An exposed stretch of β-strands poses a mixed chemical problem: oily side chains lie among charged ones and backbone polar groups, so a binder must cover the former without stranding the latter away from water. Here such a site, bordered by loops and a little helix, belongs to an archaeal exosome protein, and the binder is a 126-residue nanobody. All structures and binding effects below are computed predictions, not laboratory measurements.

Target sequence: MKYAHTIQITVFATPEEQGEVEKTLIALLDFDPQEEKLAIQHESALGVEKEKIMILRMVFNKERHTSGFLNHLLEKLGPDQKELLCEQAESRLDEELHFFIRLHKSKLLEGEYLITDSGNCYHINITLAVYPHKRAVALALLHKLFK

Starting nanobody: QVQLQESGGGLVQAGGSLRLSCAASGSISSIDETGWYRQAPGKEREFVAGITVDDIILYADSVKGRFTISRDNAKNTVYLQMNSLKPEDTAVYYCAVLINKFGRMEIFGVSDMDYWGQGTQVTVSS

Backbone model:
């Protein structure tokens, strides 16, 4: 069953950490993006001291990819992190039924799936697939997924 | 609630400069992204430059090297310094903000911004 229409993942990296950050982005998936012909998009930005910052972004919308990603995330999140997402489901779900999760960047590079509020994160935007397209249905799905 | 007021637009000759200001009021501590956008007649609104609460700056390719975005936190104002202006820079310029809500991070997506200013006209004559 498809639970998401689209998933977008965004992360910032300095040039020095880009390789490790990209590897970790790929490890976050339950599939090989190269084999699936999905590109990781790269865009340059500037930091406060005009240093180069890379923006890595990936968007996917096929059921095998969105389901694979979600199942992998649910496997890796500890019970305490899942409970946190359930408790915060209302505050993380917008009016268009996008659900937002931020994973601590440094901790994820070390293999730990930790929810953060920091902008220095792996940012996950999940466009929920629910019928009917109503907030109550989306919240019920989130509680089912993260319990 | 955030209110945005642009100023600094006007008529300028090609090669000239203008400085736009976007003054924010209201619930300004919630602002995560501030962007400048422009819309020429008959065209879609397009991203020009943006700055995040963490001072990450992004420019559209068409303005890199000519435009500079900056922020004065004491005045709750974001500026766009526009140098070496060309006739194709003629547009209504808008500022917009994304507030810290739901944990979003849109990286200046035009369709994702929460509050918009009313716009200021920039006209570059040849």
């Amino acid at each position: 069953m498809k639970y998401a229409h689209t998933i977008q993942i965004t992360v910032f990296a300095t040039p020095e950490e880009q390789g490790e950050v990209e590897k970790t982005l790929i490890a976050l998936l339950d599939f090989d993006p190269q084999e699936e012909k999905l590109a990781i998009q790269h865009e340059s930005a500037l930091g406060v001291e005009k240093e180069k910052i890379m923006i890595l972004r990936m968007v996917f919308n096929k059921e095998r990819h969105t389901s694979g990603f979600l199942n992998h995330l649910l496997e890796k999140l500890g019970p305490d992190q899942k409970e946190l997402l359930c408790e915060q489901a209302e505050s993380r779900l917008d009016e268009e039924l996008h659900f937002f999760i931020r994973l601590h960047k440094s901790k994820l590079l070390e293999g730990e799936y930790l929810i953060t509020d920091s902008g220095n994160c792996y940012h996950i935007n999940i466009t929920l697939a629910v019928y009917p397209h109503k907030r109550a249905v989306a919240l019920a799905l989130l509680h089912k997924l993260f319990k | 609630q955030v209110q945005l007021q642009e100023s600094g637009g006007g008529l300028v000759q090609a090669g000239g400069s203008l400085r736009l200001s976007c003054a924010a009021s209201g619930s300004i501590s919630s602002i995560d992204e501030t962007g400048w956008y422009r819309q020429a007649p008959g065209k879609e609104r397009e991203f020009v430059a943006g700055i995040t609460v963490d001072d990450i700056i992004l420019y559209a390719d068409s303005v890199k090297g000519r435009f500079t975005i900056s922020r004065d936190n004491a005045k709750n104002t974001v500026y766009l310094q526009m140098n070496s202006l060309k006739p194709e820079d003629t547009a209504v310029y808008y500022c917009a903000v994304l507030i810290n809500k739901f944990g979003r991070m849109e990286i200046f997506g035009v369709s994702d911004m929460d509050y918009w200013g009313q716009g200021t006209q920039v006209t570059v004559s040849s």

Numbering runs sequentially along each chain and follows no antibody scheme. The nanobody meets the target through two loops, CDR2 and CDR3. Every swap is in the binder, and each variant is built on and compared with the baseline, the best design so far.

## Variant 1: serine and leucine

Val53→Ser + Ile107→Leu on the binder: predicted binding is far below the baseline. Val53, in CDR2, has no stable target contact, while Ile107, in CDR3, rests against target Phe12 and Ile55. The variant cannot be placed reliably, so its new contacts are unknown. Serine might weaken the support beneath CDR2, but the contacts offer no explanation.

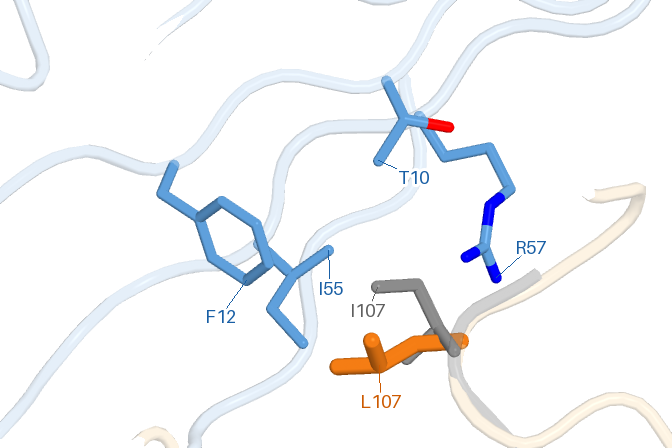
Ile107→Leu is overlaid on the baseline pose near target Phe12 and Ile55, with the old side chain gray, the new one orange and target residues blue. Throughout, dashed lines are the polar contacts of just the one model drawn; the text follows the consensus of the predictions, so the two can differ.

## Variant 2: methionine, threonine and glutamine

Under Asp55→Met + Lys101→Thr + Gly103→Gln, predicted affinity falls sharply. In the baseline, Asp55 shares a backbone hydrogen bond with target Val48, Lys101 forms a salt bridge with target Glu95, and the Gly103 backbone bonds to target Arg102 and His123. No trustworthy pose emerges. Threonine cannot keep the salt bridge, and glutamine may crowd a close backbone approach.

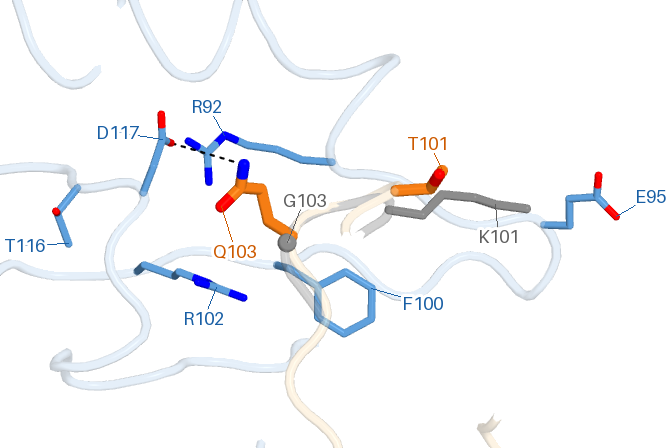
Gly103→Gln and Lys101→Thr are shown near target Glu95, Phe100 and Arg102.

## Variant 3: serine and lysine

The binder is changed by Tyr59→Ser + Arg104→Lys, with no net effect on predicted binding. Serine gives up the tyrosine's contact with target Leu46. Lysine still lies against target Phe100 but loses the backbone hydrogen bond to target Arg102. Meanwhile, binder Met105 trades target Gly119 for Thr10, and binder Glu106 gains a hydrogen bond to target Asn125. Gains may offset losses, and the baseline stays.

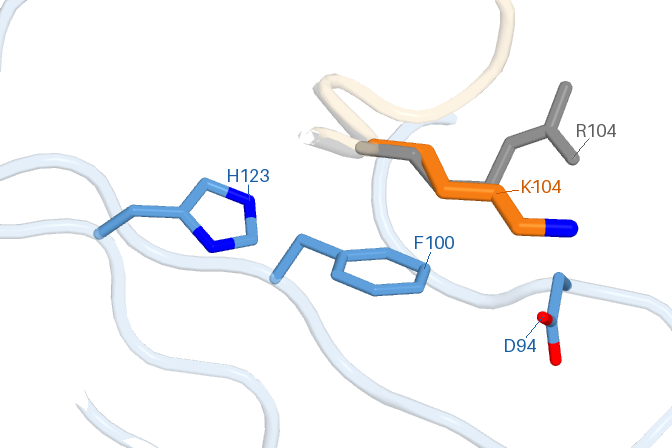
Arg104→Lys is shown with target Asp94, Phe100 and His123.

## Variant 4: longer side chains in CDR2

With Asp54→Glu + Ile57→Met, the binder is predicted to underperform the baseline badly. Asp54 only grazes target Gly119, while Ile57 leans on target Leu46 and pairs with it backbone to backbone. Both swaps preserve chemical character, yet the model finds no dependable placement, and the old contacts do not say why.

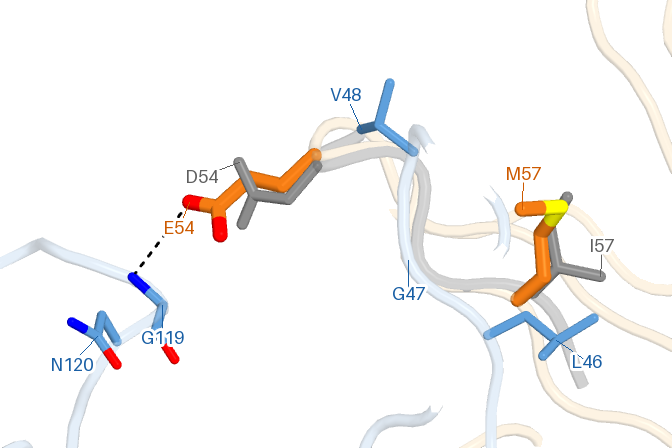
Ile57→Met and Asp54→Glu appear beside target Leu46, Val48 and Gly119.

## Variant 5: methionine and phenylalanine

The variant Ile57→Met + Met105→Phe is predicted to be strongly affinity-lowering. Besides altering the contact with target Leu46, it replaces a CDR3 methionine that nestles against target Phe12, Gly119 and His123 and bonds to His123 through its backbone. The new pose is uncertain. A rigid ring may not fit where a flexible chain does.

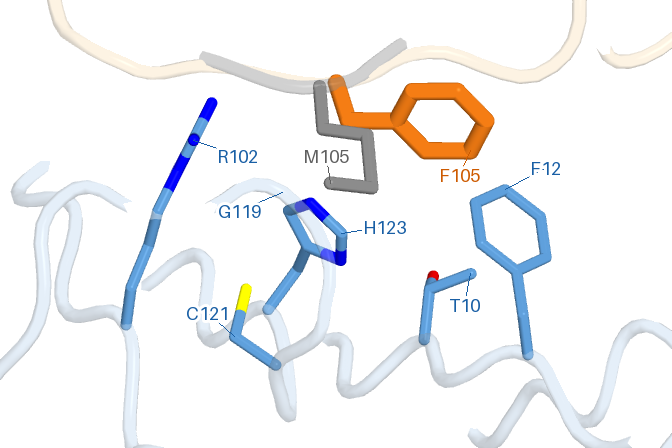
Met105→Phe is shown among target Phe12, Gly119 and His123.

## Variant 6: an isomer and a charge reversal

Ile56→Leu + Glu106→Lys on the binder: computed binding is far down. Ile56, in CDR2, touches target Phe12, and Glu106, in CDR3, brushes target Arg57, Phe100 and Asn125. Without a credible pose we can only infer a cause: lysine may be repelled by target Arg57, or leucine's different branching may fit poorly.

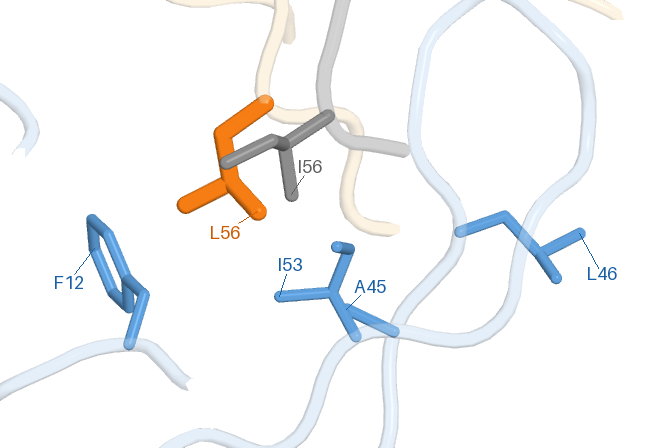
Ile56→Leu is shown near target Phe12, Leu46 and Ile53.

## Variant 7: three swaps along CDR3

Under Phe102→Ile + Met105→Phe + Ser111→Arg, expected affinity drops steeply. Binder Phe102 lies against the target's Arg92-to-Glu95 stretch and Phe100, whereas Ser111 makes no lasting contact. The binder no longer settles into a clear position. Isoleucine probably covers less than the flat ring does, though Met105→Phe is again a suspect.

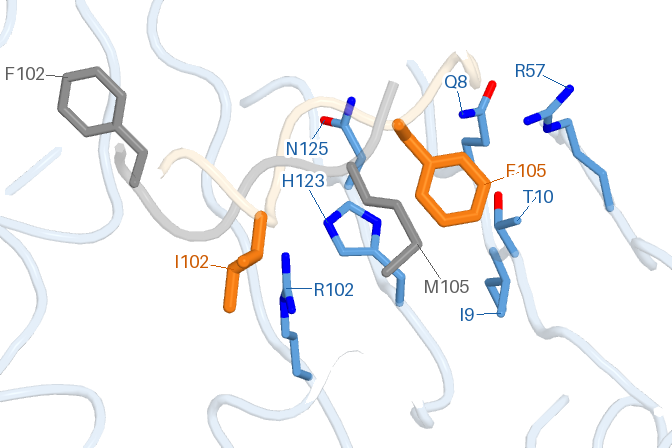
Met105→Phe and Phe102→Ile are overlaid on the baseline pose near target Thr10, Arg102 and His123.

## Variant 8: methionine and histidine

The binder is changed by Ile56→Met + Phe102→His, and severe impairment of binding is predicted. The original residues meet target Phe12 and the patch around target Leu93, respectively; their replacements cannot be located with confidence. Histidine keeps a ring, but a smaller, more polar one that may suit this patch less well.

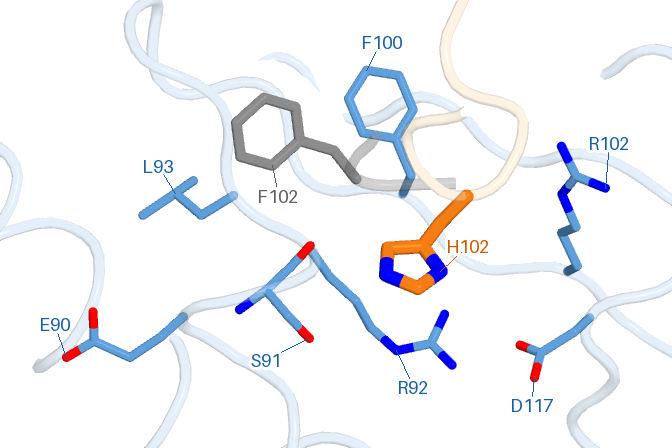
Phe102→His is overlaid on the baseline pose beside target Arg92, Leu93 and Phe100.

## Variant 9: arginine, serine and alanine

With Ile56→Arg + Gly103→Ser + Ile107→Ala, the modelled binder trails the baseline by a wide margin. Both isoleucines normally cover target Phe12, and one becomes charged while the other shrinks. Serine also adds a side chain where the backbone approaches target Arg102 and His123. Any of these could account for the unresolved pose.

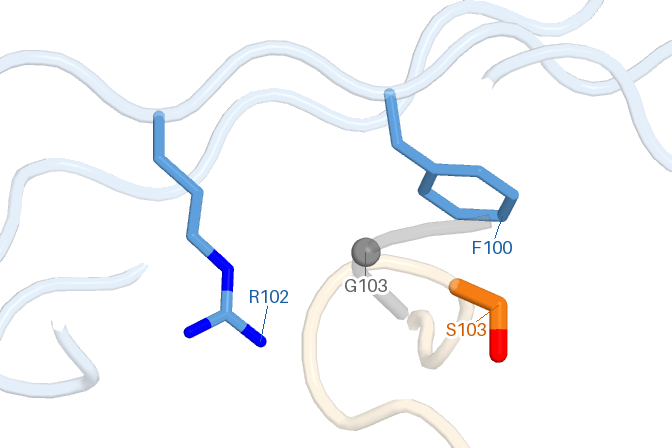
Gly103→Ser is overlaid on the baseline pose near target Phe100 and Arg102.

## Variant 10: asparagine and leucine

The variant Asp54→Asn + Phe102→Leu is computed to lower affinity greatly, and its placement is doubtful. Asparagine removes a charge from a residue that only skims target Gly119. Leucine stays hydrophobic but lacks the ring that spans target Arg92 to Glu95, which looks the likelier loss, although Asp54 may matter for loop shape.

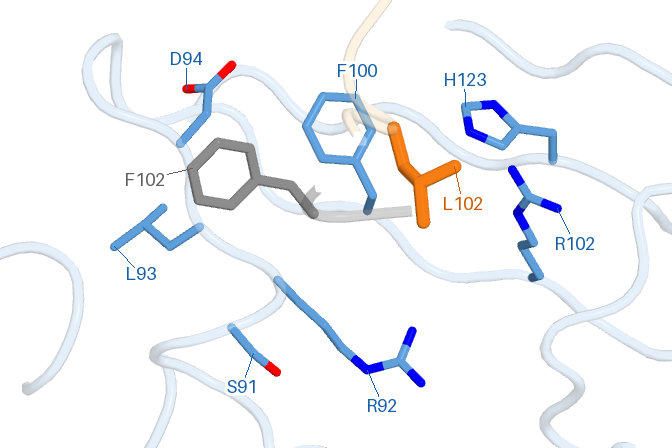
Phe102→Leu is overlaid on the baseline pose among target Arg92, Leu93, Asp94 and Phe100.

## Variant 11: three neighbors in CDR3

Gly103→Trp + Arg104→Met + Met105→Thr on the binder: predicted binding is much weaker. This segment supplies the backbone hydrogen bonds to target Arg102 and His123, and no convincing pose survives its replacement. Side-chain swaps can disturb such bonds indirectly: tryptophan may push the loop away, and β-branched threonine has less reach than methionine.

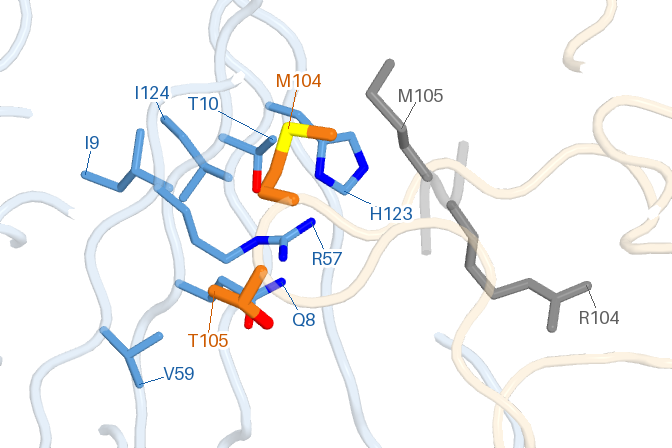
Met105→Thr and Arg104→Met are overlaid on the baseline pose near target Thr10, Arg57 and His123.

## Variant 12: lysine and isoleucine

Under Leu58→Lys + Phe102→Ile, modelled affinity goes far down. Leu58, in CDR2, sits against target Glu43 and Ala45. Lysine might seem a natural partner for that glutamate, but there is no reliable pose to show a salt bridge. The simultaneous loss of the ring beside target Phe100 prevents a separate verdict on it.

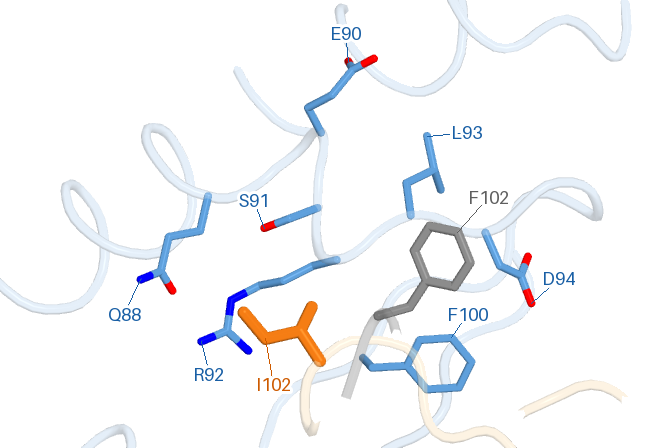
Phe102→Ile is shown with target Arg92, Leu93, Asp94 and Phe100.

## Variant 13: serine, leucine and methionine

The binder is changed by Ile57→Ser + Phe102→Leu + Arg104→Met, and the prediction is a large impairment. Serine offers little surface to target Leu46, while the other swaps alter two side chains that meet target Phe100. The binding arrangement becomes unclear, plausibly because both loops lose contact together.

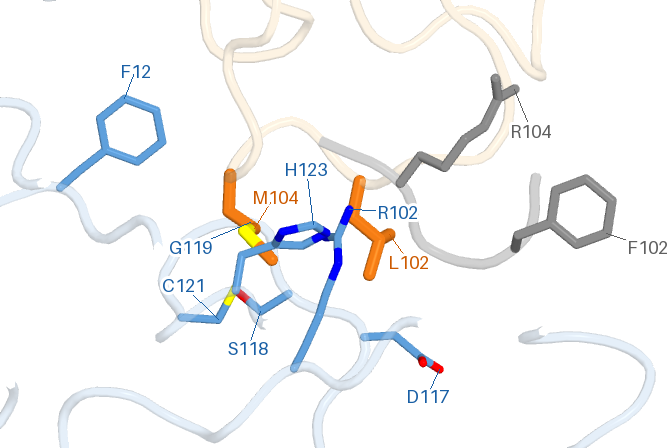
Phe102→Leu and Arg104→Met are overlaid on the baseline pose near target Phe12, Arg102 and His123.

## Variant 14: glycine, isoleucine and phenylalanine

With Asp55→Gly + Phe102→Ile + Glu106→Phe, the binder is expected to fall well short of the baseline. Glycine removes the side chain beside target Val48, and the CDR3 swaps remove one ring near target Phe100 while adding another. The pose is undetermined, but evidently the new ring does not rescue this combination.

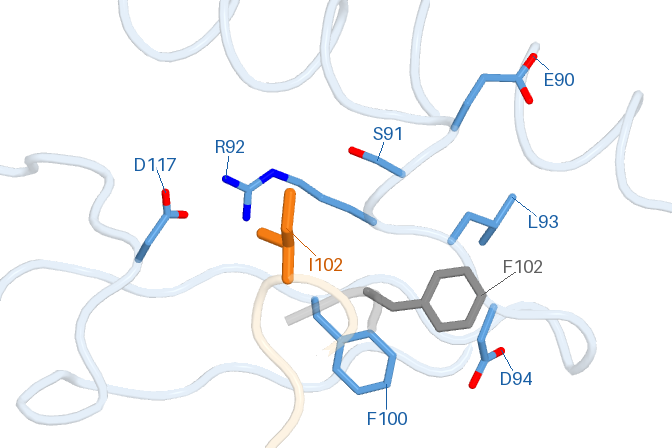
Phe102→Ile is overlaid on the baseline pose near target Arg92, Leu93 and Phe100.

## Variant 15: glycine, arginine and phenylalanine

The variant Asp55→Gly + Lys101→Arg + Glu106→Phe is predicted to be affinity-enhancing. Arginine keeps the salt bridge to target Glu95, and Phe106 settles against target Phe100, which glutamate only brushed. Gly55 loses the backbone bond to target Val48 and merely skirts Leu46 to Val48, while binder Tyr59 loses its contact with target Leu46.

The added aromatic contact may outweigh these losses, though no swap is isolated. Variant 14 shares two of these swaps, which points toward keeping binder Phe102, although Arg101 also differs. All three swaps enter the baseline.

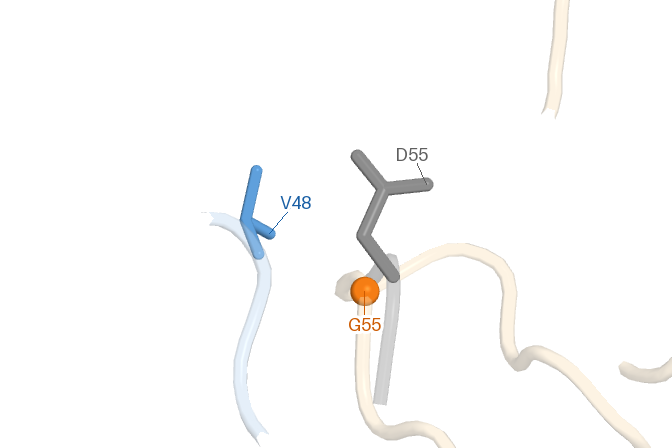
Asp55→Gly is shown beside target Val48.

## Variant 16: methionine and leucine

Ile57→Met + Ile107→Leu on the binder: predicted binding is up on the new baseline. In that baseline, Ile57 retains only its backbone bond to target Leu46; methionine keeps the bond and restores side-chain contact, perhaps through its longer reach. Leu107 meets target Phe12 and Ile55 as isoleucine did, and binder Met105 loses contact with target Gly119.

Both swaps are carried forward. Each appeared earlier in sharply weaker variants, so those outcomes may reflect their partner swaps or the different background.

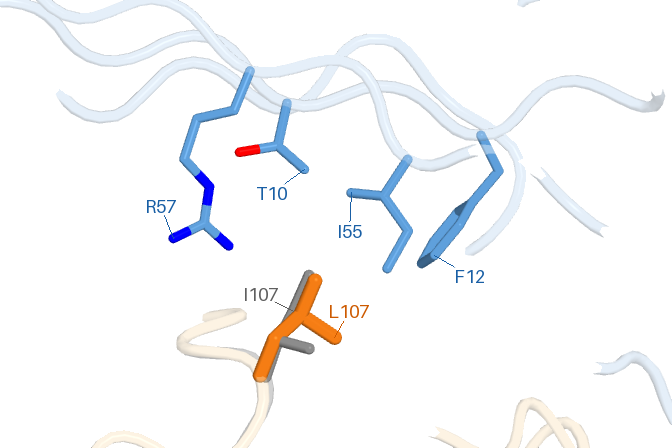
Ile107→Leu is shown with target Thr10, Phe12, Ile55 and Arg57.

## Variant 17: arginine and tryptophan

Under Leu58→Arg + Arg104→Trp, computed affinity falls heavily. Leu58 now rests on target Glu43, Ala45 and Ile55, while Arg104 lies along target Phe100 and bonds through its backbone to target Arg102. The variant has no well-defined pose. A charge may be unwelcome on the partly oily first patch, or tryptophan too bulky for the second. The baseline stays.

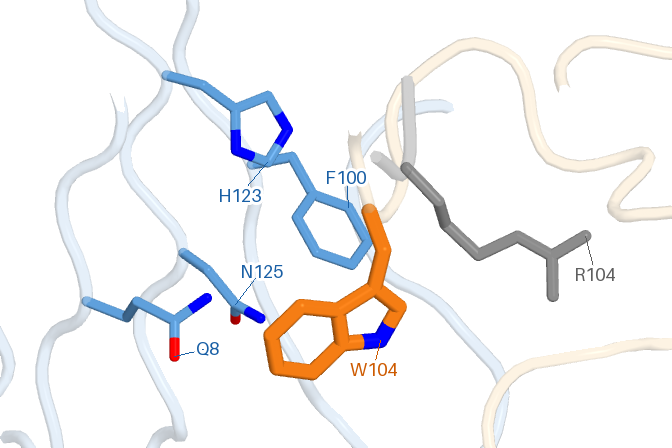
Arg104→Trp is shown near target Phe100, His123 and Asn125.

## What this target wants

The best design is variant 16, carrying Asp55→Gly + Ile57→Met + Lys101→Arg + Glu106→Phe + Ile107→Leu. It is predicted to bind far better than the start, with a confidently modelled interface.

Final nanobody: QVQLQESGGGLVQAGGSLRLSCAASGSISSIDETGWYRQAPGKEREFVAGITVDGIMLYADSVKGRFTISRDNAKNTVYLQMNSLKPEDTAVYYCAVLINRFGRMFLFGVSDMDYWGQGTQVTVSS

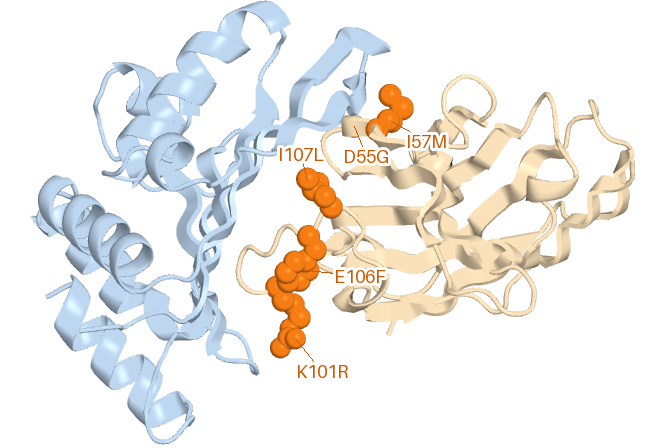
The final complex shows the target in pale blue, the binder in pale orange and the side chains changed from the start as orange spheres.

The predictions favor an interface carried mainly by CDR3. Binder position 101 suits a positive side chain facing target Glu95, and 102 a phenylalanine against target Ser91 to Glu95 and Phe100. Glycine at 103 lets the backbone reach target Arg102 and His123. A long positive side chain at 104 and a ring at 106 meet target Phe100, while methionine at 105 and a branched hydrophobe at 107 cover target Phe12. In CDR2, the models favor a hydrophobe at 57, backbone-paired with target Leu46, and leucine at 58.

They argue against replacing binder Phe102, Gly103 or Met105, changing Asp54 or Ile56, or putting a positive charge at 58, since every such variant is predicted to bind far worse. Those swaps always come with others, so each warning remains an inference.